# Mutating an antibody Fv against a heavy-metal-associated domain

The surface this antibody covers is mostly helical and rich in acidic side chains. One helix presents a row of glutamates and aspartates, a second offers asparagine, arginine and small residues, and adjoining loops and a little strand complete the patch. It belongs to a heavy-metal-associated domain-containing protein from Eubacteriales.

Target sequence: MTKYKIKIDGMGCQKCVDNVERAFAGDGRIKQYEVKVGEAIVECDLTKEELKDLIDDAGYDLETVEEIEKM

Starting Fv: VH: QVQLKQSDAELVKPGASVKISCKASGYTSNSYLMHWVKQKPEQGLDWIGYIGLESGSTKYNEKFKDKVTLTADKSSSTASMHLNSLTSEDSAVYFCKRKEDRLRYWGQGTTLTVSS VL: DILMTQSHKFMSTSVGDRVSITCKASQDIYLPVAWYQQKPGRSPKVLIYSASNRDTGVPDRFTGSGSGTDFTLTISNVQSEDLTDYFCQQTIIPPFTFGVGTKLELK

Folding the sequences together gives this model.
């Protein structure tokens, strides 16, 4: 279980936030999340590679990933 | 430009094992997943699993878990798929695919023929 | 597992027509749906990702739409090179399942 702070490119509005939230909610490996325009805090059982793939499939680009807590 | 080059076609006997490789070149970031897909003649596509080239992390479709083992060599940007205990049901074209900065790349496919 | 159903294995059309290929997910997946074109003897080519985003270099006559469970690939002004196979795939929940495909044929 890892807590990430991520920057997401291509998120310009609340609808984009909603789209990312739905992608997270639909993935059982995502345990908790808080999404804002252009960024998120996510607690998950994903590697950086897996998280990048998930964000790309949602239609956005994962710009940066910072691991802030490993649990 | 990223290219995915797969190993050559294989003709093998039932019960054997085989390794199919997929080498990424051009843009060689290892921060992406390599996915594998099976296509039997006149049938749809089956997602087999993925491997992270940098982390070695894998995810398998349960229907292939006992058939397939995925490995990666990040120094050569090569992912490999090992199939064991081959039967005629394993005869198919196998593809690797990868995303790179939202660009989506497929290998050329590797035809596996299992025949006595 | 999420079942992706393409209800028509074959569809007939004419050059210049508009055709819509459908794909239905067995549960709400919202947006992560990809559409692929595959010509005989070739690798699949991505047309659409995230339900409606065209991949680089894909002609604008290809349009993806839908959300939730019902997804559509629409081809306007069908060209002769479009008479081939099309697959959908959900990309949210492993296993990332494909539809069985739809072959677009000349009427």
């Amino acid at each position: 279980m890892t807590k990430y702070k991520i920057k997401i490119d291509g998120m310009g509005c609340q609808k984009c936030v909603d789209n990312v939230e739905r992608a997270f909610a639909g993935d059982g490996r995502i345990k908790q999340y808080e999404v804002k325009v252009g960024e998120a805090i996510v607690e998950c059982d994903l590697t950086k590679e897996e998280l990048k793939d998930l964000i790309d499939d949602a239609g956005y680009d994962l710009e940066t990933v910072e691991e802030i807590e490993k649990m | 430009q990223v290219q995915l080059k797969q190993s050559d076609a294989e003709l093998v006997k039932p019960g054997a094992s085989v390794k199919i490789s997929c080498k990424a070149s051009g843009y060689t970031s290892n921060s992406y997943l390599m996915h594998w897909v099976k296509q039997k003649p006149e049938q749809g596509l089956d997602w087999i699993g993925y491997i992270g080239l940098e982390s070695g992390s894998t995810k398998y479709n349960e229907k292939f878990k006992d058939k397939v083992t995925l490995t990666a060599d990040k120094s050569s940007s090569t992912a490999s798929m090992h199939l064991n205990s081959l039967t005629s049901e394993d005869s198919a074209v196998y593809f690797c695919k990868r995303k790179e900065d939202r660009l989506r790349y497929w290998g050329q496919g590797t035809t596996l023929t299992v025949s006595s | 597992d999420i079942l992706m159903t393409q209800s028509h294995k074959f569809m007939s059309t004419s050059v210049g027509d508009r055709v819509s290929i459908t794909c239905k997910a067995s549960q709400d997946i919202y947006l992560p749906v990809a559409w692929y074109q595959q010509k005989p003897g070739r690798s699949p080519k991505v047309l659409i990702y995230s339900a409606s985003n065209r991949d680089t270099g894909v002609p604008d006559r290809f349009t993806g739409s839908g959300s939730g469970t019902d997804f559509t690939l629409t081809i306007s002004n069908v060209q002769s090179e479009d008479l081939t196979d099309y697959f959908c795939q959900q990309t949210i929940i492993p296993p990332f399942t494909f539809g069985v495909g739809t072959k677009l044929e000349l009427k």

All structures and outcomes here are computed predictions, and none has been measured. Numbering runs sequentially along each chain, without an antibody numbering scheme. Antibody residues are marked VH or VL, and unmarked residues belong to the target. Each trial is compared with the parent sequence, the best design up to that point.

## Trial 1: VH Y50W

What happens when a tyrosine in CDR-H2 becomes tryptophan? With VH Y50W, the modelled interaction gets much weaker. The tyrosine hydrogen bonds to the target's R29 and E50 and rests against E50, while the mutant cannot be placed reliably on the target. Tryptophan is larger and lacks the hydroxyl, so lost hydrogen bonds and crowding are both plausible causes.

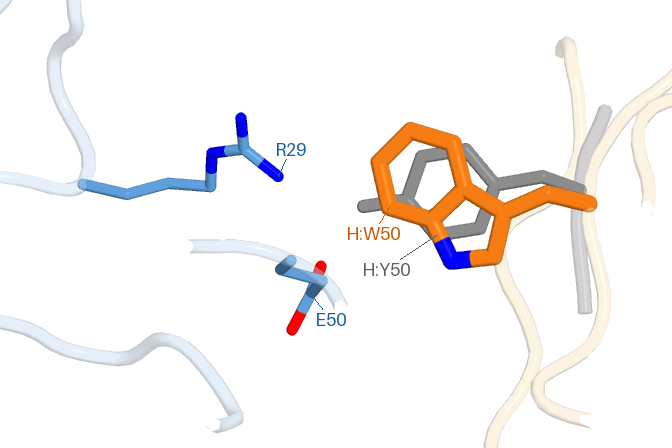
VH Y50W beside target R29 and E50, with the old side chain gray, the new one orange and target residues blue. The close-ups each come from a single predicted structure, whose polar contacts are dashed; a bond that most other predictions lack is treated as absent in the text.

## Trial 2: VH Y50W and VH E54H

How does the same tryptophan fare alongside a second CDR-H2 mutation? VH Y50W with VH E54H weakens the modelled interaction, again leaving the pose uncertain. In the parent sequence, VH E54 makes a backbone hydrogen bond with E49 but also brings two negative charges close together. The drop is smaller than with tryptophan alone, perhaps because histidine relieves that repulsion.

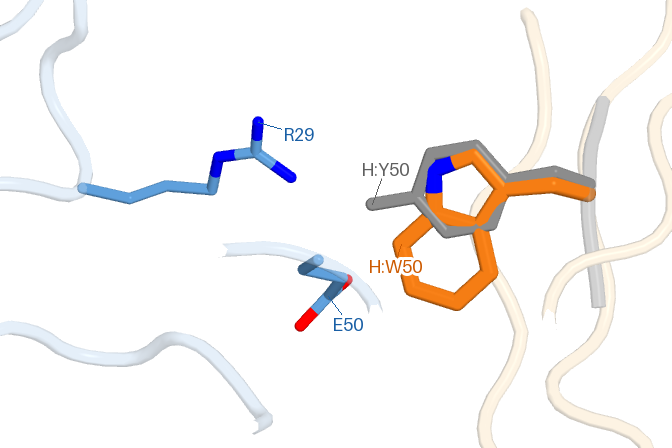
VH Y50W laid onto the parent sequence's pose, near target R29 and E50.

## Trial 3: VH E54N, VH S55K and VL S50Y

What if CDR-H2 becomes more positive while CDR-L2 gains a ring? The modelled interaction gets far weaker under VH E54N, VH S55K and VL S50Y. Both original VH residues hydrogen bond with E49, and VL S50 bonds to the backbone of A58. Lysine or tyrosine may be too large to replace serine here, but without a dependable structure or single mutants, the cause stays open.

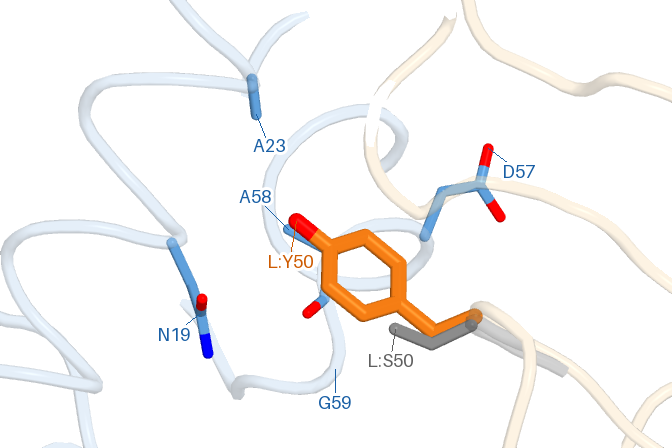
VL S50Y laid onto the parent sequence's pose, among target N19, A23, D57, A58 and G59.

## Trial 4: VH Y32H

Does a smaller ring in CDR-H1 make a difference? VH Y32H leaves the modelled interaction about the same. Histidine lies against K52 as tyrosine does, which suggests that either ring can supply this contact. The starting design remains the parent sequence.

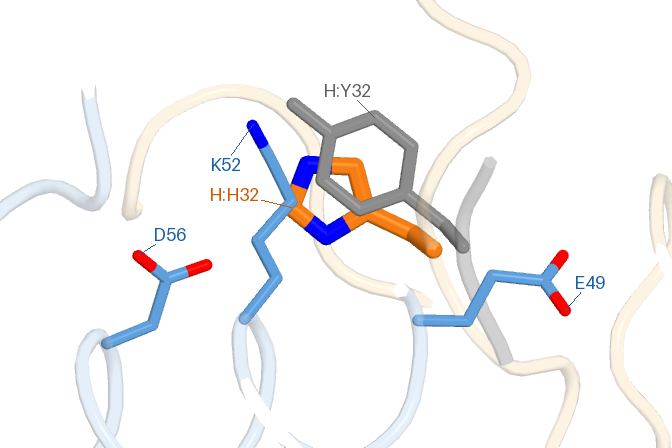
VH Y32H with target E49, K52 and D56.

## Trial 5: VH D101H and VL I93A

What follows from replacing an acid in CDR-H3 and shortening a side chain in CDR-L3? Together, VH D101H and VL I93A make the modelled interaction much stronger, and both enter the parent sequence.

The aspartate has no lasting contact, whereas histidine settles against D61. At VL 93, alanine only grazes G26, and VL I92 shifts from A23 to take up that contact. VH S55 also gains a backbone hydrogen bond with E49, and the close approach of VH E54 to that residue's charge disappears. Less negative charge may suit this acidic surface, and less bulk may let CDR-L3 sit better, but the trial cannot separate the two.

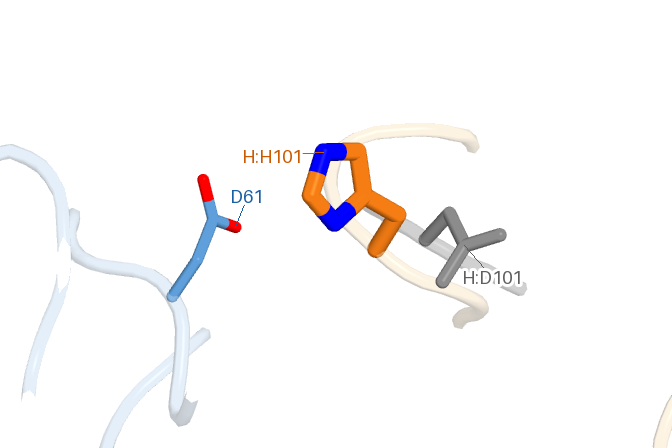
VH D101H beside target D61.

## Trial 6: VL Y30H

How does exchanging tyrosine for histidine play out in CDR-L1? The modelled interaction gets stronger with VL Y30H, which is carried forward. Histidine keeps the hydrogen bond to N19 and the packing against R22, though it no longer packs against N19 in this model. Elsewhere, VL P94 comes to rest on R29. The smaller ring may allow a better seating of VL, although the local contacts do not clearly explain the gain.

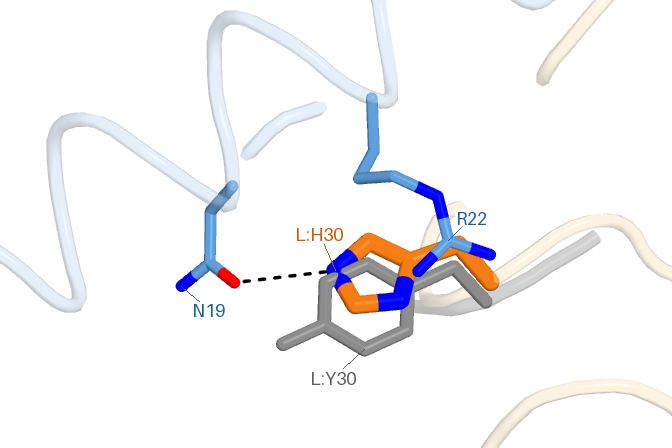
VL Y30H with target N19 and R22.

## Trial 7: VH Y32H and VH H101D

What if aspartate returns to CDR-H3 while CDR-H1 takes histidine? VH Y32H with VH H101D produces no appreciable change in the modelled interaction, and neither is kept. Either ring at VH 32 meets K52. In this parent sequence, VH H101 only brushes D56 and D61, so there is little contact to lose. This hints that VL I93A matters in trial 5, though it is never tested alone.

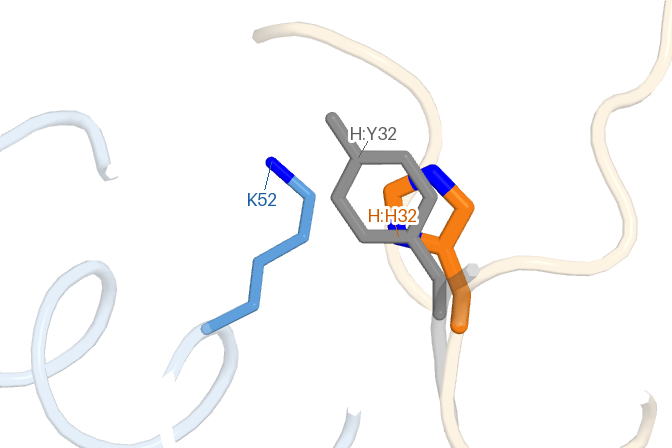
VH Y32H beside target K52.

## Trial 8: VH L53S, VH R102P and VL D55Y

What comes of changing CDR-H2, CDR-H3 and CDR-L2 at once? VH L53S, VH R102P and VL D55Y strengthen the modelled interaction, and all join the parent sequence.

Serine at VH 53 retains the backbone hydrogen bond with E49 and adds a side-chain bond. Proline gives up the arginine's contact with D61, but neighbouring VH H101 now packs against D56 and hydrogen bonds to it. Neither residue at VL 55 holds a steady contact. Meanwhile, VH Y32 leaves K52 and VL Y49 leaves G59. The new hydroxyl, a loop reshaped by proline and the removal of an acid could each contribute.

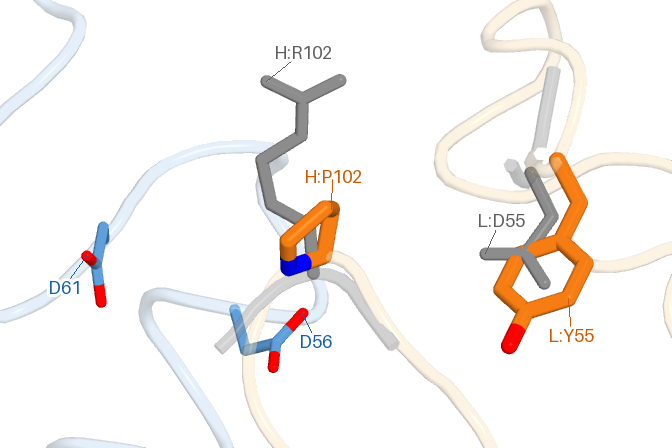
VH R102P and VL D55Y with target D56 and D61.

## Trial 9: VH Y32H

Does histidine at VH 32 behave differently now that the tyrosine has left K52? With VH Y32H, the modelled interaction is essentially unchanged. Both rings merely skim E49. VH S31 gains contact with E49, while VH R104 loses its hydrogen bond to the backbone of D56, changes that may offset each other. The tyrosine stays.

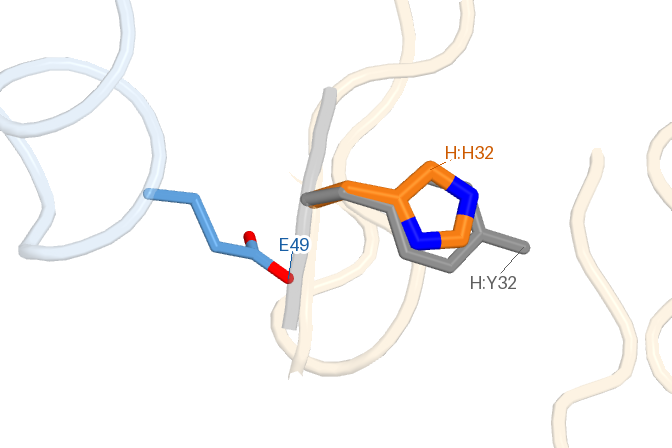
VH Y32H near target E49.

## Trial 10: VH S55A

What is the hydroxyl at VH 55 worth? The modelled interaction holds about level with VH S55A, which is not adopted. Alanine loses the side-chain hydrogen bond to E49 but preserves the backbone bond and the contact with T47. VH S31 picks up a hydrogen bond to E49, so a different donor may be compensating.

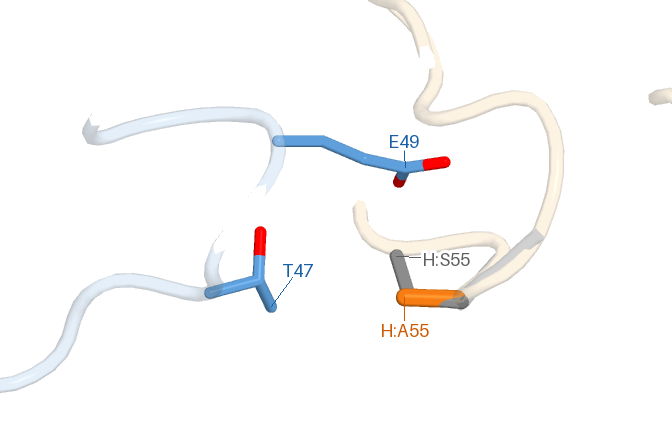
VH S55A with target T47 and E49.

## Trial 11: VH Y32H and VH T58I

What does a more hydrophobic CDR-H2 residue do in combination with the CDR-H1 histidine? VH Y32H and VH T58I leave the modelled interaction much as it is, and the parent sequence stands. VH 58 has no stable contact in either form, and VH 32 still just grazes E49. The shifts of trial 9 recur, and the charge of VH E54 no longer sits close to E49, with no evident net benefit.

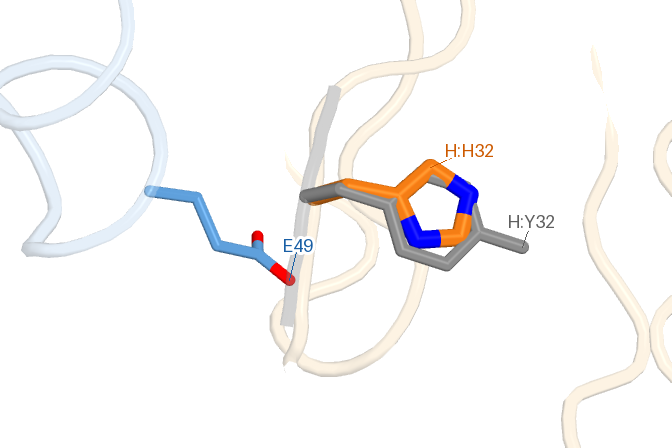
VH Y32H beside target E49.

## Trial 12: VH H35V and VH Y50N

How does the interface respond when rings in CDR-H1 and CDR-H2 give way to smaller side chains? After VH H35V and VH Y50N, the modelled interaction is much weaker, and no trustworthy pose emerges. Valine's side chain cannot reproduce the histidine's hydrogen bond to D53, and asparagine is probably too short to reach R29 and E50 as tyrosine does. Either loss could be responsible, but the result agrees with trials 1 and 2 in suggesting that VH 50 needs tyrosine's particular shape and hydroxyl.

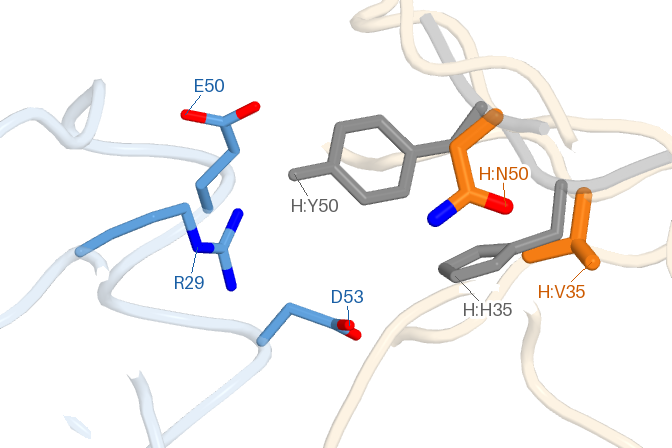
VH Y50N and VH H35V with target R29, E50 and D53.

## Trial 13: VH Y32R

What does a positive charge at VH 32 do against so acidic a surface? VH Y32R makes the modelled interaction neither clearly stronger nor weaker, and it is not retained. Where tyrosine skims E49, arginine forms a salt bridge with D56 and lies against the similarly charged K52. VH S31 gains contacts with E49 and K52, but VH H101 loses a hydrogen bond to D56. Repulsion and competition for that aspartate may cancel the value of the salt bridge.

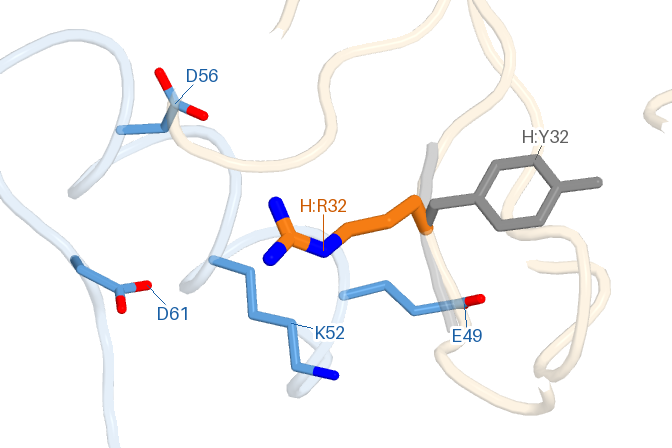
VH Y32R among target E49, K52, D56 and D61.

## Trial 14: VH Y32H and VL I92V

What if the CDR-H1 histidine is paired with a slightly shorter residue in CDR-L3? The modelled interaction stays about the same with VH Y32H and VL I92V, so the parent sequence is unchanged. Valine covers G26 as isoleucine does, suggesting that the extra carbon is dispensable. VH 32 remains at the fringe of E49, and VH R104 again loses its bond to the D56 backbone.

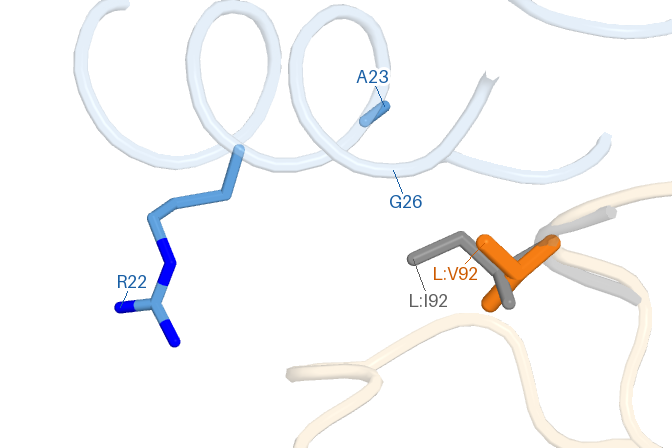
VL I92V with target R22, A23 and G26.

## Trial 15: VH L33G

How much does a leucine matter among charged neighbours? VH L33G makes the modelled interaction far weaker. This CDR-H1 leucine lies across E49, E50 and D53, and without it the complex has no reliable arrangement. Acidic side chains have carbon atoms to pack against too, so glycine probably leaves a gap, and it may also loosen the loop.

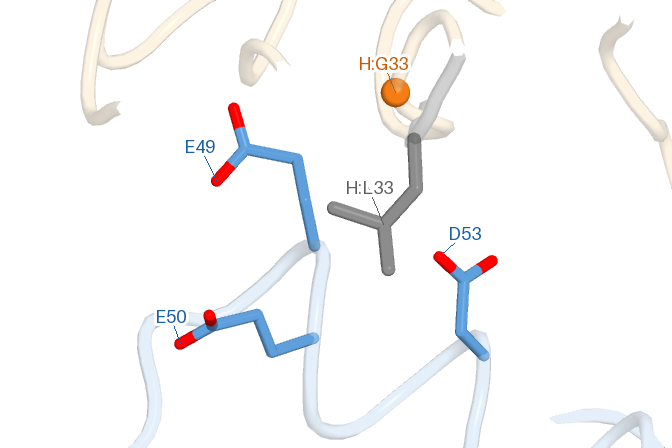
VH L33G with target E49, E50 and D53.

## Trial 16: VH S53P, VH H101D and VL H30Y

What happens when proline enters CDR-H2 and two positions revert to their starting residues? The modelled interaction gets much weaker with VH S53P, VH H101D and VL H30Y, and none is kept.

Proline, lacking both a hydroxyl and a backbone NH, loses the hydrogen bonds with E49. VH H101 by now hydrogen bonds with D56 and the Y60 backbone, and aspartate trades those bonds for a negative charge near D56 and D61. Tyrosine at VL 30 makes the same contacts as histidine, though trial 6 favors histidine. All three may contribute. The contrast with trial 7 suggests that the cost of aspartate depends on how closely CDR-H3 approaches the target.

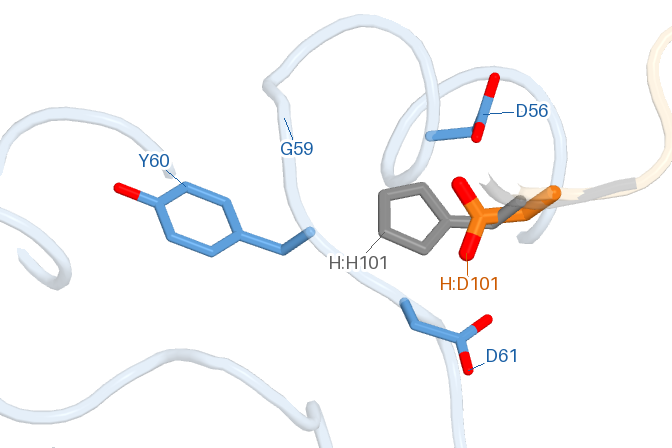
VH H101D with target D56, G59, Y60 and D61.

## The resulting design

The best design is the one from trial 8, whose modelled interaction is much stronger than that of the starting Fv and whose interface is predicted with confidence. It carries VH L53S, VH D101H, VH R102P, VL Y30H, VL D55Y and VL I93A.

Final Fv: VH: QVQLKQSDAELVKPGASVKISCKASGYTSNSYLMHWVKQKPEQGLDWIGYIGSESGSTKYNEKFKDKVTLTADKSSSTASMHLNSLTSEDSAVYFCKRKEHPLRYWGQGTTLTVSS VL: DILMTQSHKFMSTSVGDRVSITCKASQDIHLPVAWYQQKPGRSPKVLIYSASNRYTGVPDRFTGSGSGTDFTLTISNVQSEDLTDYFCQQTIAPPFTFGVGTKLELK

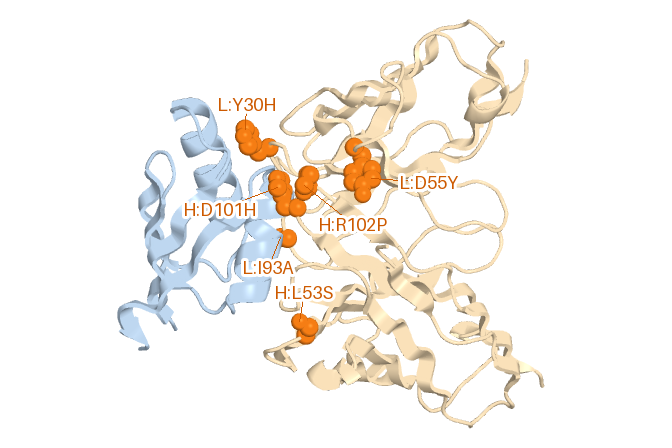
The whole final complex, with the target pale blue, the binder pale orange and side chains that differ from the start as orange spheres.

## What does this target want from a binder?

Along the acidic helix, the predictions favor close packing combined with hydrogen-bond donors: leucine at VH 33, tyrosine at VH 50 and probably histidine at VH 35. VH K99 forms salt bridges with D53 and D57, and VH R104 with D56 and D57, although no trial tests either. Small residues at VH 53 and VH 55 that preserve backbone bonding appear to suit E49, as histidine at VH 101 suits the region around D56 and D61.

On the other helix, the predictions favor histidine over tyrosine at VL 30 and accept isoleucine or valine at VL 92, with a small neighbour at VL 93 possibly helping. Back in CDR-H1, VH 32 tolerates tyrosine, histidine or arginine with little predicted effect.

The predictions argue against removing the side chain of VH L33 or replacing VH Y50. Less certainly, because these come in combinations, they disfavor proline at VH 53, bulky residues at VH 55 or VL 50, and an acid at VH 101 once that loop sits against the target's aspartates.